# A minibinder against a Bacillales nucleotidyltransferase domain protein

The target is a nucleotidyltransferase domain-containing protein from Bacillales, possibly just one domain of it: MLPKHISNELVKIAESYHIDQLLLFGSRAHGDADERSDIDIAVIAPHLNQRQWLDLTERIEEVPTLLKFDLIRWESAPEELKSEIKKRTFRSIMLTNIKM

The starting design is a helical minibinder of 83 residues: SLPEEFKRQVRSGEITIDEAFYDTHNEFLRRFKERMGNPSEAEREAFIDQMAEIFKRLKDLYREGKLTDAELIDKLFEELGAL

A model of the two together, with the target as the first chain:
């Protein structure tokens, strides 16, 4: 599971960039994670241009945490990776399902 | 003191070390805002950059196993308090 302080920060960032979908995948979505596990996130953001994408990634990387983010832009991810994410358990991090 | 309280809470499992790391960041940002009253954008950015340098270095040492939980908390308060 994703720690609350991290999920709260990600929701704030997603809202500021008008992103409706962040998907948690990997060990934290499967229940195989421990406290030190990486945070694997797929971002569905078809409306962001490249500059906005880079700004978003920098903003996420600035979240004050000891944990590592592994970020994937869904729209440019390889089809093999997308298939793996769909095949295994994933979770929507729109963690409170809040739309602004 | 706050660093002693954070260390106690981590030791007891009341909070995780990552929660203490996050809370320390927010505490020093709060102290900066109180000290400055109404900081300019440039002043805010410079302070955030100074914090980020400290956080990055201490995070790396901690991930490498070179700091205990208690040592990370103590060094954060020492170095951020010197800003």
């Amino acid at each position: 599971m994703l720690p609350k302080h991290i999920s709260n920060e990600l929701v704030k960032i997603a809202e500021s960039y008008h992103i409706d979908q962040l998907l948690l995948f990997g060990s934290r979505a499967h229940g195989d994670a421990d406290e030190r596990s990486d945070i694997d996130i797929a971002v569905i953001a078809p409306h962001l241009n490249q500059r906005q994408w880079l700004d978003l990634t920098e903003r996420i990387e600035e979240v004050p945490t000891l944990l590592k983010f592994d970020l994937i832009r869904w729209e440019s991810a390889p089809e093999e990776l997308k298939s793996e994410i769909k095949k295994r358990t994933f979770r929507s991090i729109m963690l409170t399902n809040i739309k602004m | 003191s706050l660093p002693e309280e954070f260390k106690r809470q981590v030791r007891s499992g009341e909070i995780t070390i990552d929660e203490a790391f996050y809370d320390t960041h927010n505490e020093f940002l709060r102290r900066f805002k109180e000290r400055m009253g109404n900081p300019s954008e440039a002043e805010r950015e410079a302070f955030i950059d100074q914090m980020a340098e400290i956080f990055k270095r201490l995070k790396d040492l901690y991930r490498e196993g070179k700091l205990t939980d208690a040592e990370l908390i103590d060094k954060l308060f020492e170095e951020l308090g010197a800003l």

The site comprises a target loop, P64 through K68, and nearby helical surface that includes target H5 and E9. Binder helix 2 lies across both, while helices 3 and 4 meet the loop around target L66. Below, target residues are called that, and all others are the binder's.

The structures and the changes in binding all come from computation, and none was measured at the bench. Each round applies its swaps to the running best and is judged against it.

## Helix 2 and the surface around target H5

Round 1 swaps in Y22H, and the predicted effect is neutral. The tyrosine lies against target H5, E9 and P64 and hydrogen-bonds to the glutamate. Histidine gives up the packing against target E9 but keeps the hydrogen bond and the other contacts, so a smaller polar ring seems adequate. The start remains the running best.

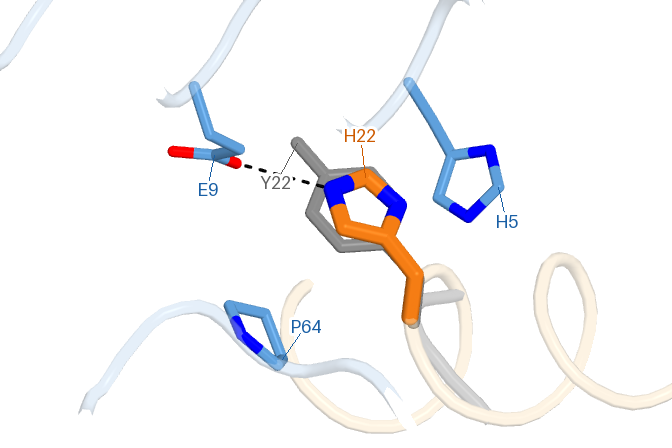
Y22H beside target H5, E9 and P64, with the old side chain gray, the new one orange and target residues blue. Only one of the repeated predictions is pictured each time, with dashes for its possible hydrogen bonds; the text counts only contacts that most of the models share.

In round 2, E19P is expected to hurt badly. The glutamate rests against target H5, whereas proline makes no lasting contact, and Y22 also stops packing against target E9. Proline lacks the backbone NH that a helix needs, so it probably distorts helix 2.

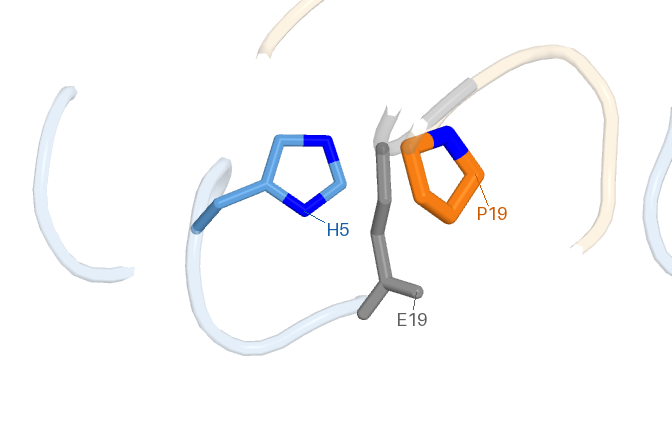
E19P beside target H5.

Round 3 tries Y22N, with a negative predicted effect. Asparagine still meets target H5 but loses target P64 and E9, hydrogen bond included. It can donate such a bond, but is presumably too short to reach.

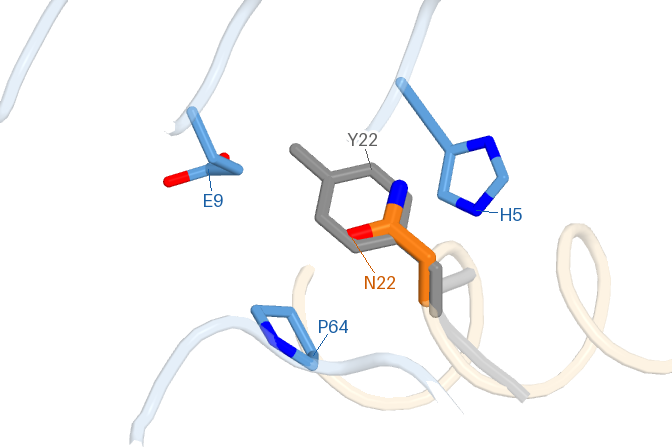
Y22N with target H5, E9 and P64.

Round 4 pairs E19H with Y62Q, and the predicted effect is strongly negative. H19 only grazes target H5. On helix 3, glutamine keeps little of the tyrosine's contact with target L66, and R63 loses its hydrogen bond to the backbone of target L67. Uncovering target L66 is a plausible cost, though the two swaps cannot be separated.

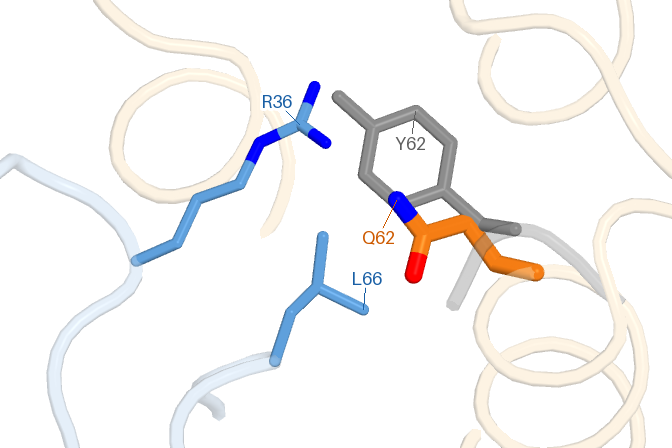
Y62Q with target R36 and L66.

## Helix 3 and the approach to target L66

A52L, in round 5, is expected to help. The alanine on helix 3 makes no persistent contact, while leucine reaches target E62. It probably adds buried surface against the nonpolar stem of that glutamate. This variant becomes the running best.

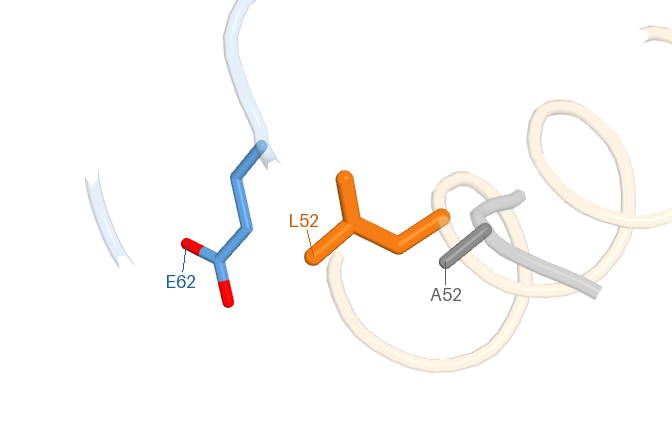
A52L beside target E62.

For K59H in round 6, the predicted effect is strongly negative. The lysine extends from helix 3 to lie along target L66 and hydrogen-bond to the backbone of target T65. With histidine, the binder cannot be placed reliably, so the new contacts are unknown. A short, mostly neutral ring is likely a poor substitute for lysine's long chain and charged tip.

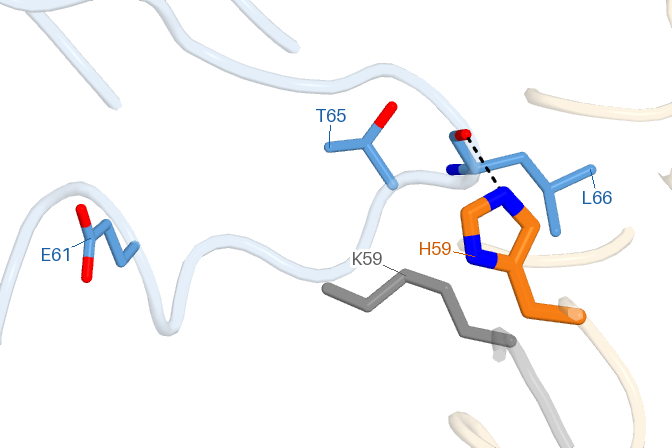
K59H with target E61, T65 and L66.

Round 7 makes the swap I17M, which is expected to hurt. Both side chains touch target L66 from helix 2, so the contacts do not explain the loss. The stiffer, branched isoleucine may simply fit more snugly.

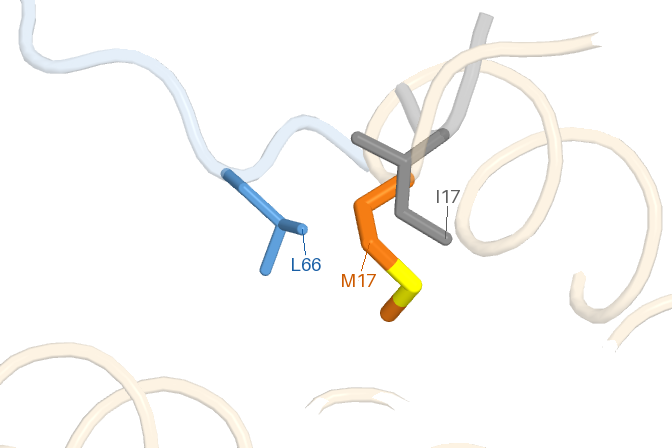
I17M beside target L66.

Round 8 combines D18L and R63M, for a large negative predicted effect. D18 hydrogen-bonds to target H5, T65 and the backbone of L66, while R63 bonds to the backbone of target L66 and L67 and leans on target K68. The variant's binding mode is uncertain. Neither nonpolar replacement could rebuild that network, but the blame cannot be divided between them.

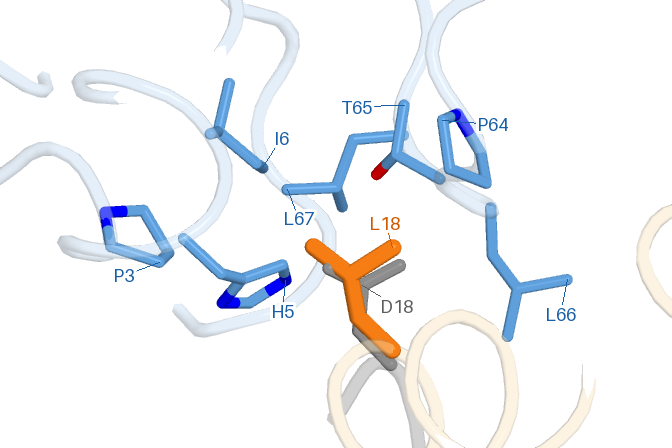
D18L, laid onto the earlier design's pose, with target P3, H5, I6 and P64 through L67.

## The rings around target P64

Round 9 brings F21Y, and little change is predicted. Either ring, projecting from helix 2, covers target P64, T65 and L66. The added hydroxyl finds no hydrogen-bonding partner on the target, and the running best keeps phenylalanine.

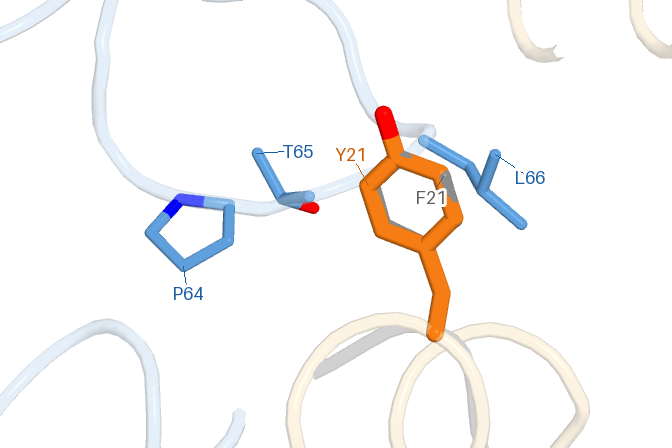
F21Y with target P64, T65 and L66.

H25V, in round 10, is expected neither to help nor to hurt. Valine touches target P64 as histidine does, suggesting that this contact needs no ring. Elsewhere, K59 settles against target T65 and takes over the backbone bond to target L67 from R63, which also leaves target K68. The swap is not carried forward.

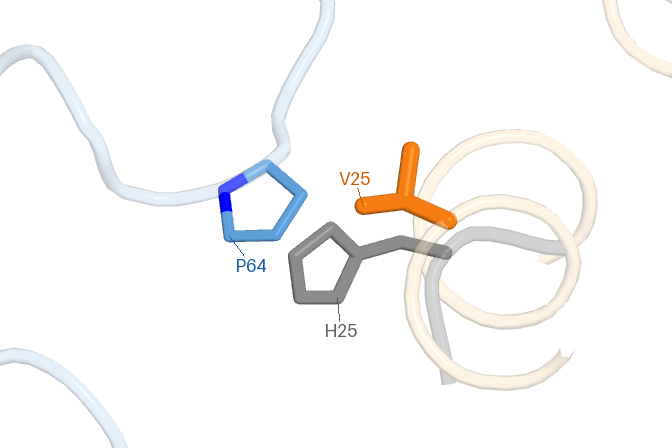
H25V beside target P64.

Round 11 joins E19N to Y22S, and the predicted effect is negative. Position 19 only brushes target H5, before and after. Serine at 22 keeps target H5 but loses target E9 and P64. The resemblance to Y22N points toward the serine, although this pair does not isolate it.

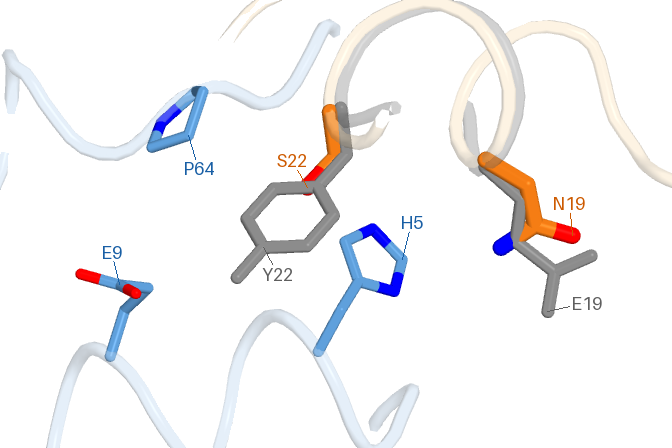
Y22S and E19N with target H5, E9 and P64.

## Helices 2 and 3 along the target loop

In round 12, the predicted effect of F55M is positive. Neither residue holds a contact with the target from this spot on helix 3, so the effect is presumably indirect, through the binder's own packing. K59 gains contact with target T65 and the backbone bond to target L67, while R63 exchanges target L67 and K68 for a salt bridge with target D38. Round 10 shows much the same shift without the bridge and without a gain, making the bridge the likelier explanation. M55 joins L52 in the running best.

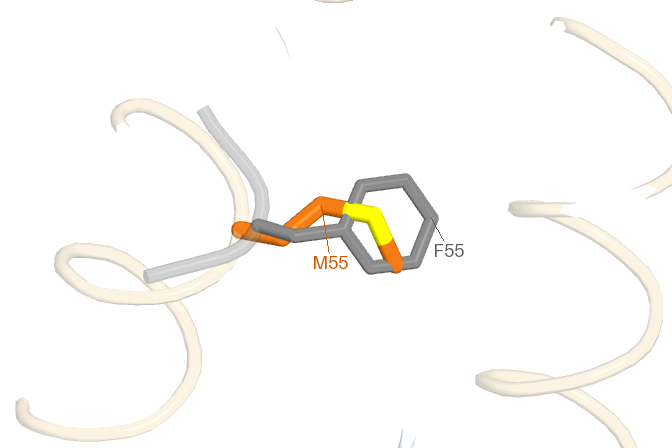
F55M, with no target residue close enough to be drawn.

Round 13 tests Y22L, which is expected to hurt a great deal. Leucine retains target H5 and P64 but cannot hydrogen-bond to target E9, and the contacts that K59 and R63 gained in round 12 disappear. Only histidine, among the replacements for Y22, keeps that hydrogen bond, and only histidine holds level, which suggests that the bond matters.

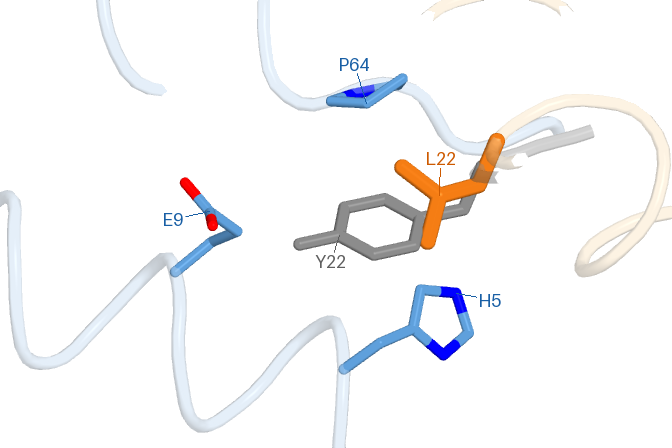
Y22L with target H5, E9 and P64.

F21R follows in round 14, with a strongly negative predicted effect. Phenylalanine spans target P64, T65 and L66, whereas the arginine variant has no trustworthy placement. Since tyrosine is tolerated, the likely trouble is trading an aromatic ring for a charge over a largely nonpolar patch.

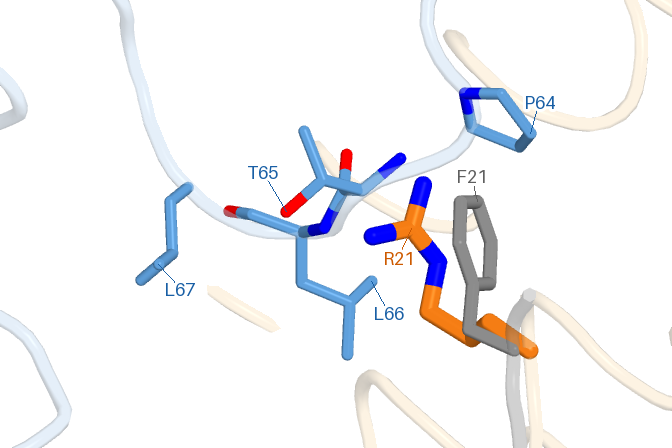
F21R, laid onto the earlier design's pose, with target P64 through L67.

Together, D18T and K59T in round 15 are expected to hurt severely. The original residues both grip the loop's backbone, D18 at target L66 and K59 at target T65 and L67. Where the variant sits is unclear. Threonine offers neither aspartate's charge nor lysine's reach, and either loss could be responsible.

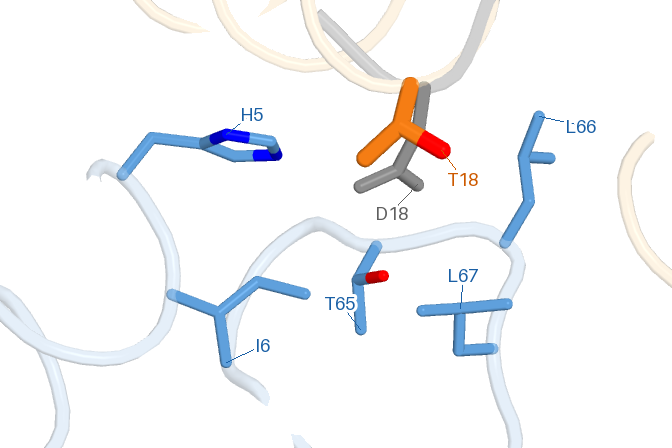
D18T, laid onto the earlier design's pose, with target H5, I6 and T65 through L67.

Round 16 makes the single swap D18S, and the predicted effect is strongly negative. The modelled complex is too uncertain to read contacts from, but here the loss belongs to position 18 alone. A small hydroxyl probably cannot replace a carboxylate that links target H5, T65 and the backbone of L66.

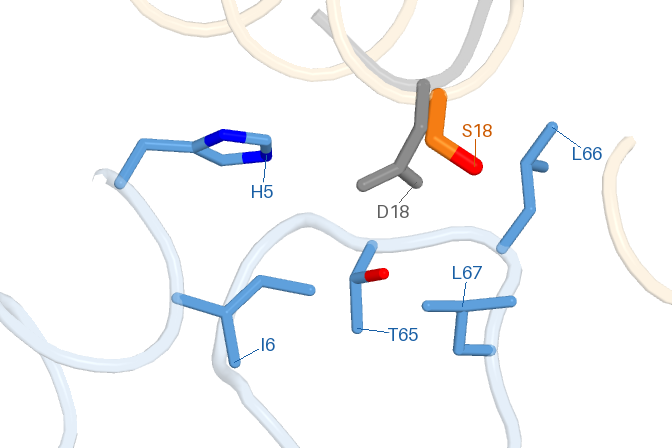
D18S with target H5, I6 and T65 through L67.

## The flanks at target H5 and E62

With E19R in round 17, the predicted effect is neutral. Arginine lies more fully against target H5 than the glutamate, which only skims it, yet the running best is unchanged. Tolerance of a charge reversal supports the idea that proline's cost here comes from the backbone.

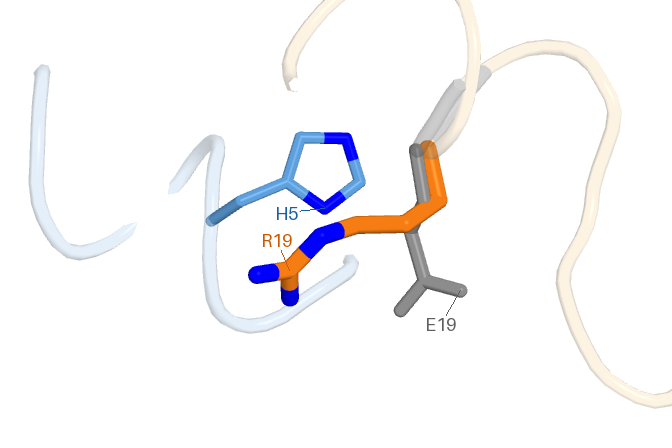
E19R beside target H5.

Round 18 introduces E45R and K56H on helix 3, and the pair is expected to help. Neither original residue keeps contact with the target. R45 now forms a salt bridge with target E62, and H56 lightly touches target E61. D49 also ends up near target E62, a meeting of like charges that the arginine may offset. The bridge is the more obvious source of the gain, but neither swap is tested alone. Both enter the running best.

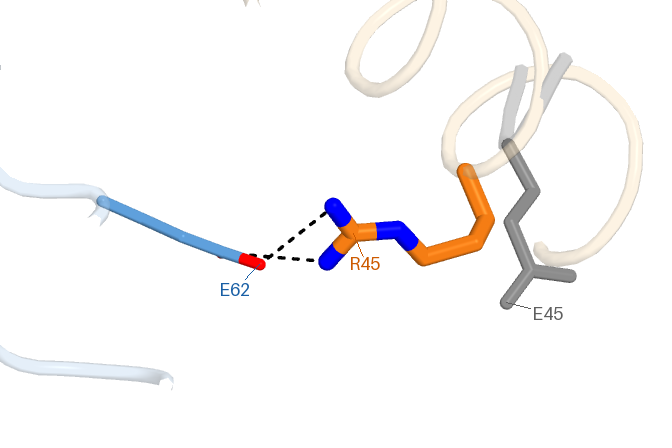
E45R beside target E62.

In round 19, D18Y has a large negative predicted effect. Tyrosine lies against target E35, R36, L66 and L67 but makes none of the aspartate's hydrogen bonds. The new packing apparently cannot pay for the lost polar network, and D18 stays.

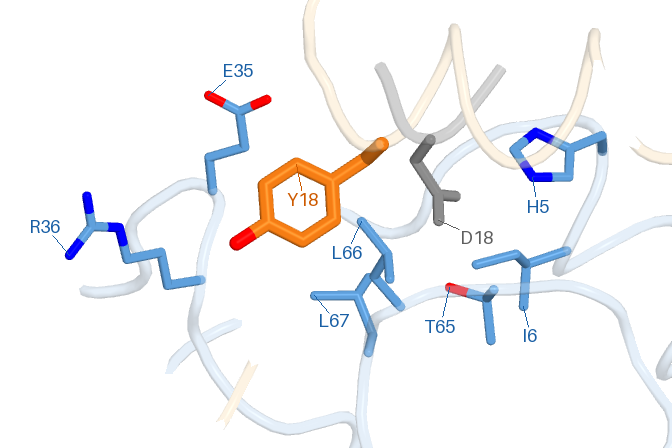
D18Y with target H5, I6, E35, R36 and T65 through L67.

## The whole interface

The best design overall carries E45R, A52L, F55M and K56H. Its interface is modelled with confidence, and the predicted effect relative to the start is strongly positive.

Its sequence is: SLPEEFKRQVRSGEITIDEAFYDTHNEFLRRFKERMGNPSEAERRAFIDQMLEIMHRLKDLYREGKLTDAELIDKLFEELGAL

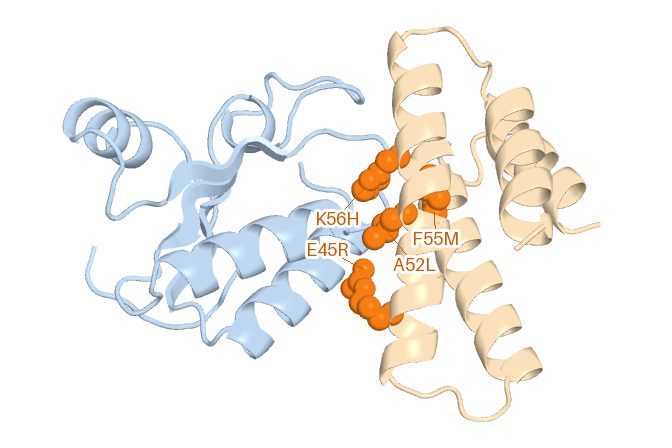
The final complex, with the target pale blue, the binder pale orange and side chains that differ from the start as orange spheres.

The predictions favor a binder that hydrogen-bonds to the target loop's backbone while covering its nonpolar side chains. That means aspartate at 18 and lysine at 59 for the polar grip, an aromatic ring at 21, and I17, Y62 and L72 around target L66, though L72 is never varied. At 22 they favor a ring that can hydrogen-bond to target E9, either tyrosine or histidine. Positions 19 and 25 look more forgiving.

The predicted gains come from helix 3: leucine at 52 against target E62, methionine at 55 accompanied by a bridge from R63 to target D38, and arginine at 45 together with histidine at 56, facing target E62 and E61. The predictions argue against proline at 19, methionine at 17, arginine at 21, a short or purely nonpolar side chain at 22, and trading away the hydrogen bonds of D18 or K59.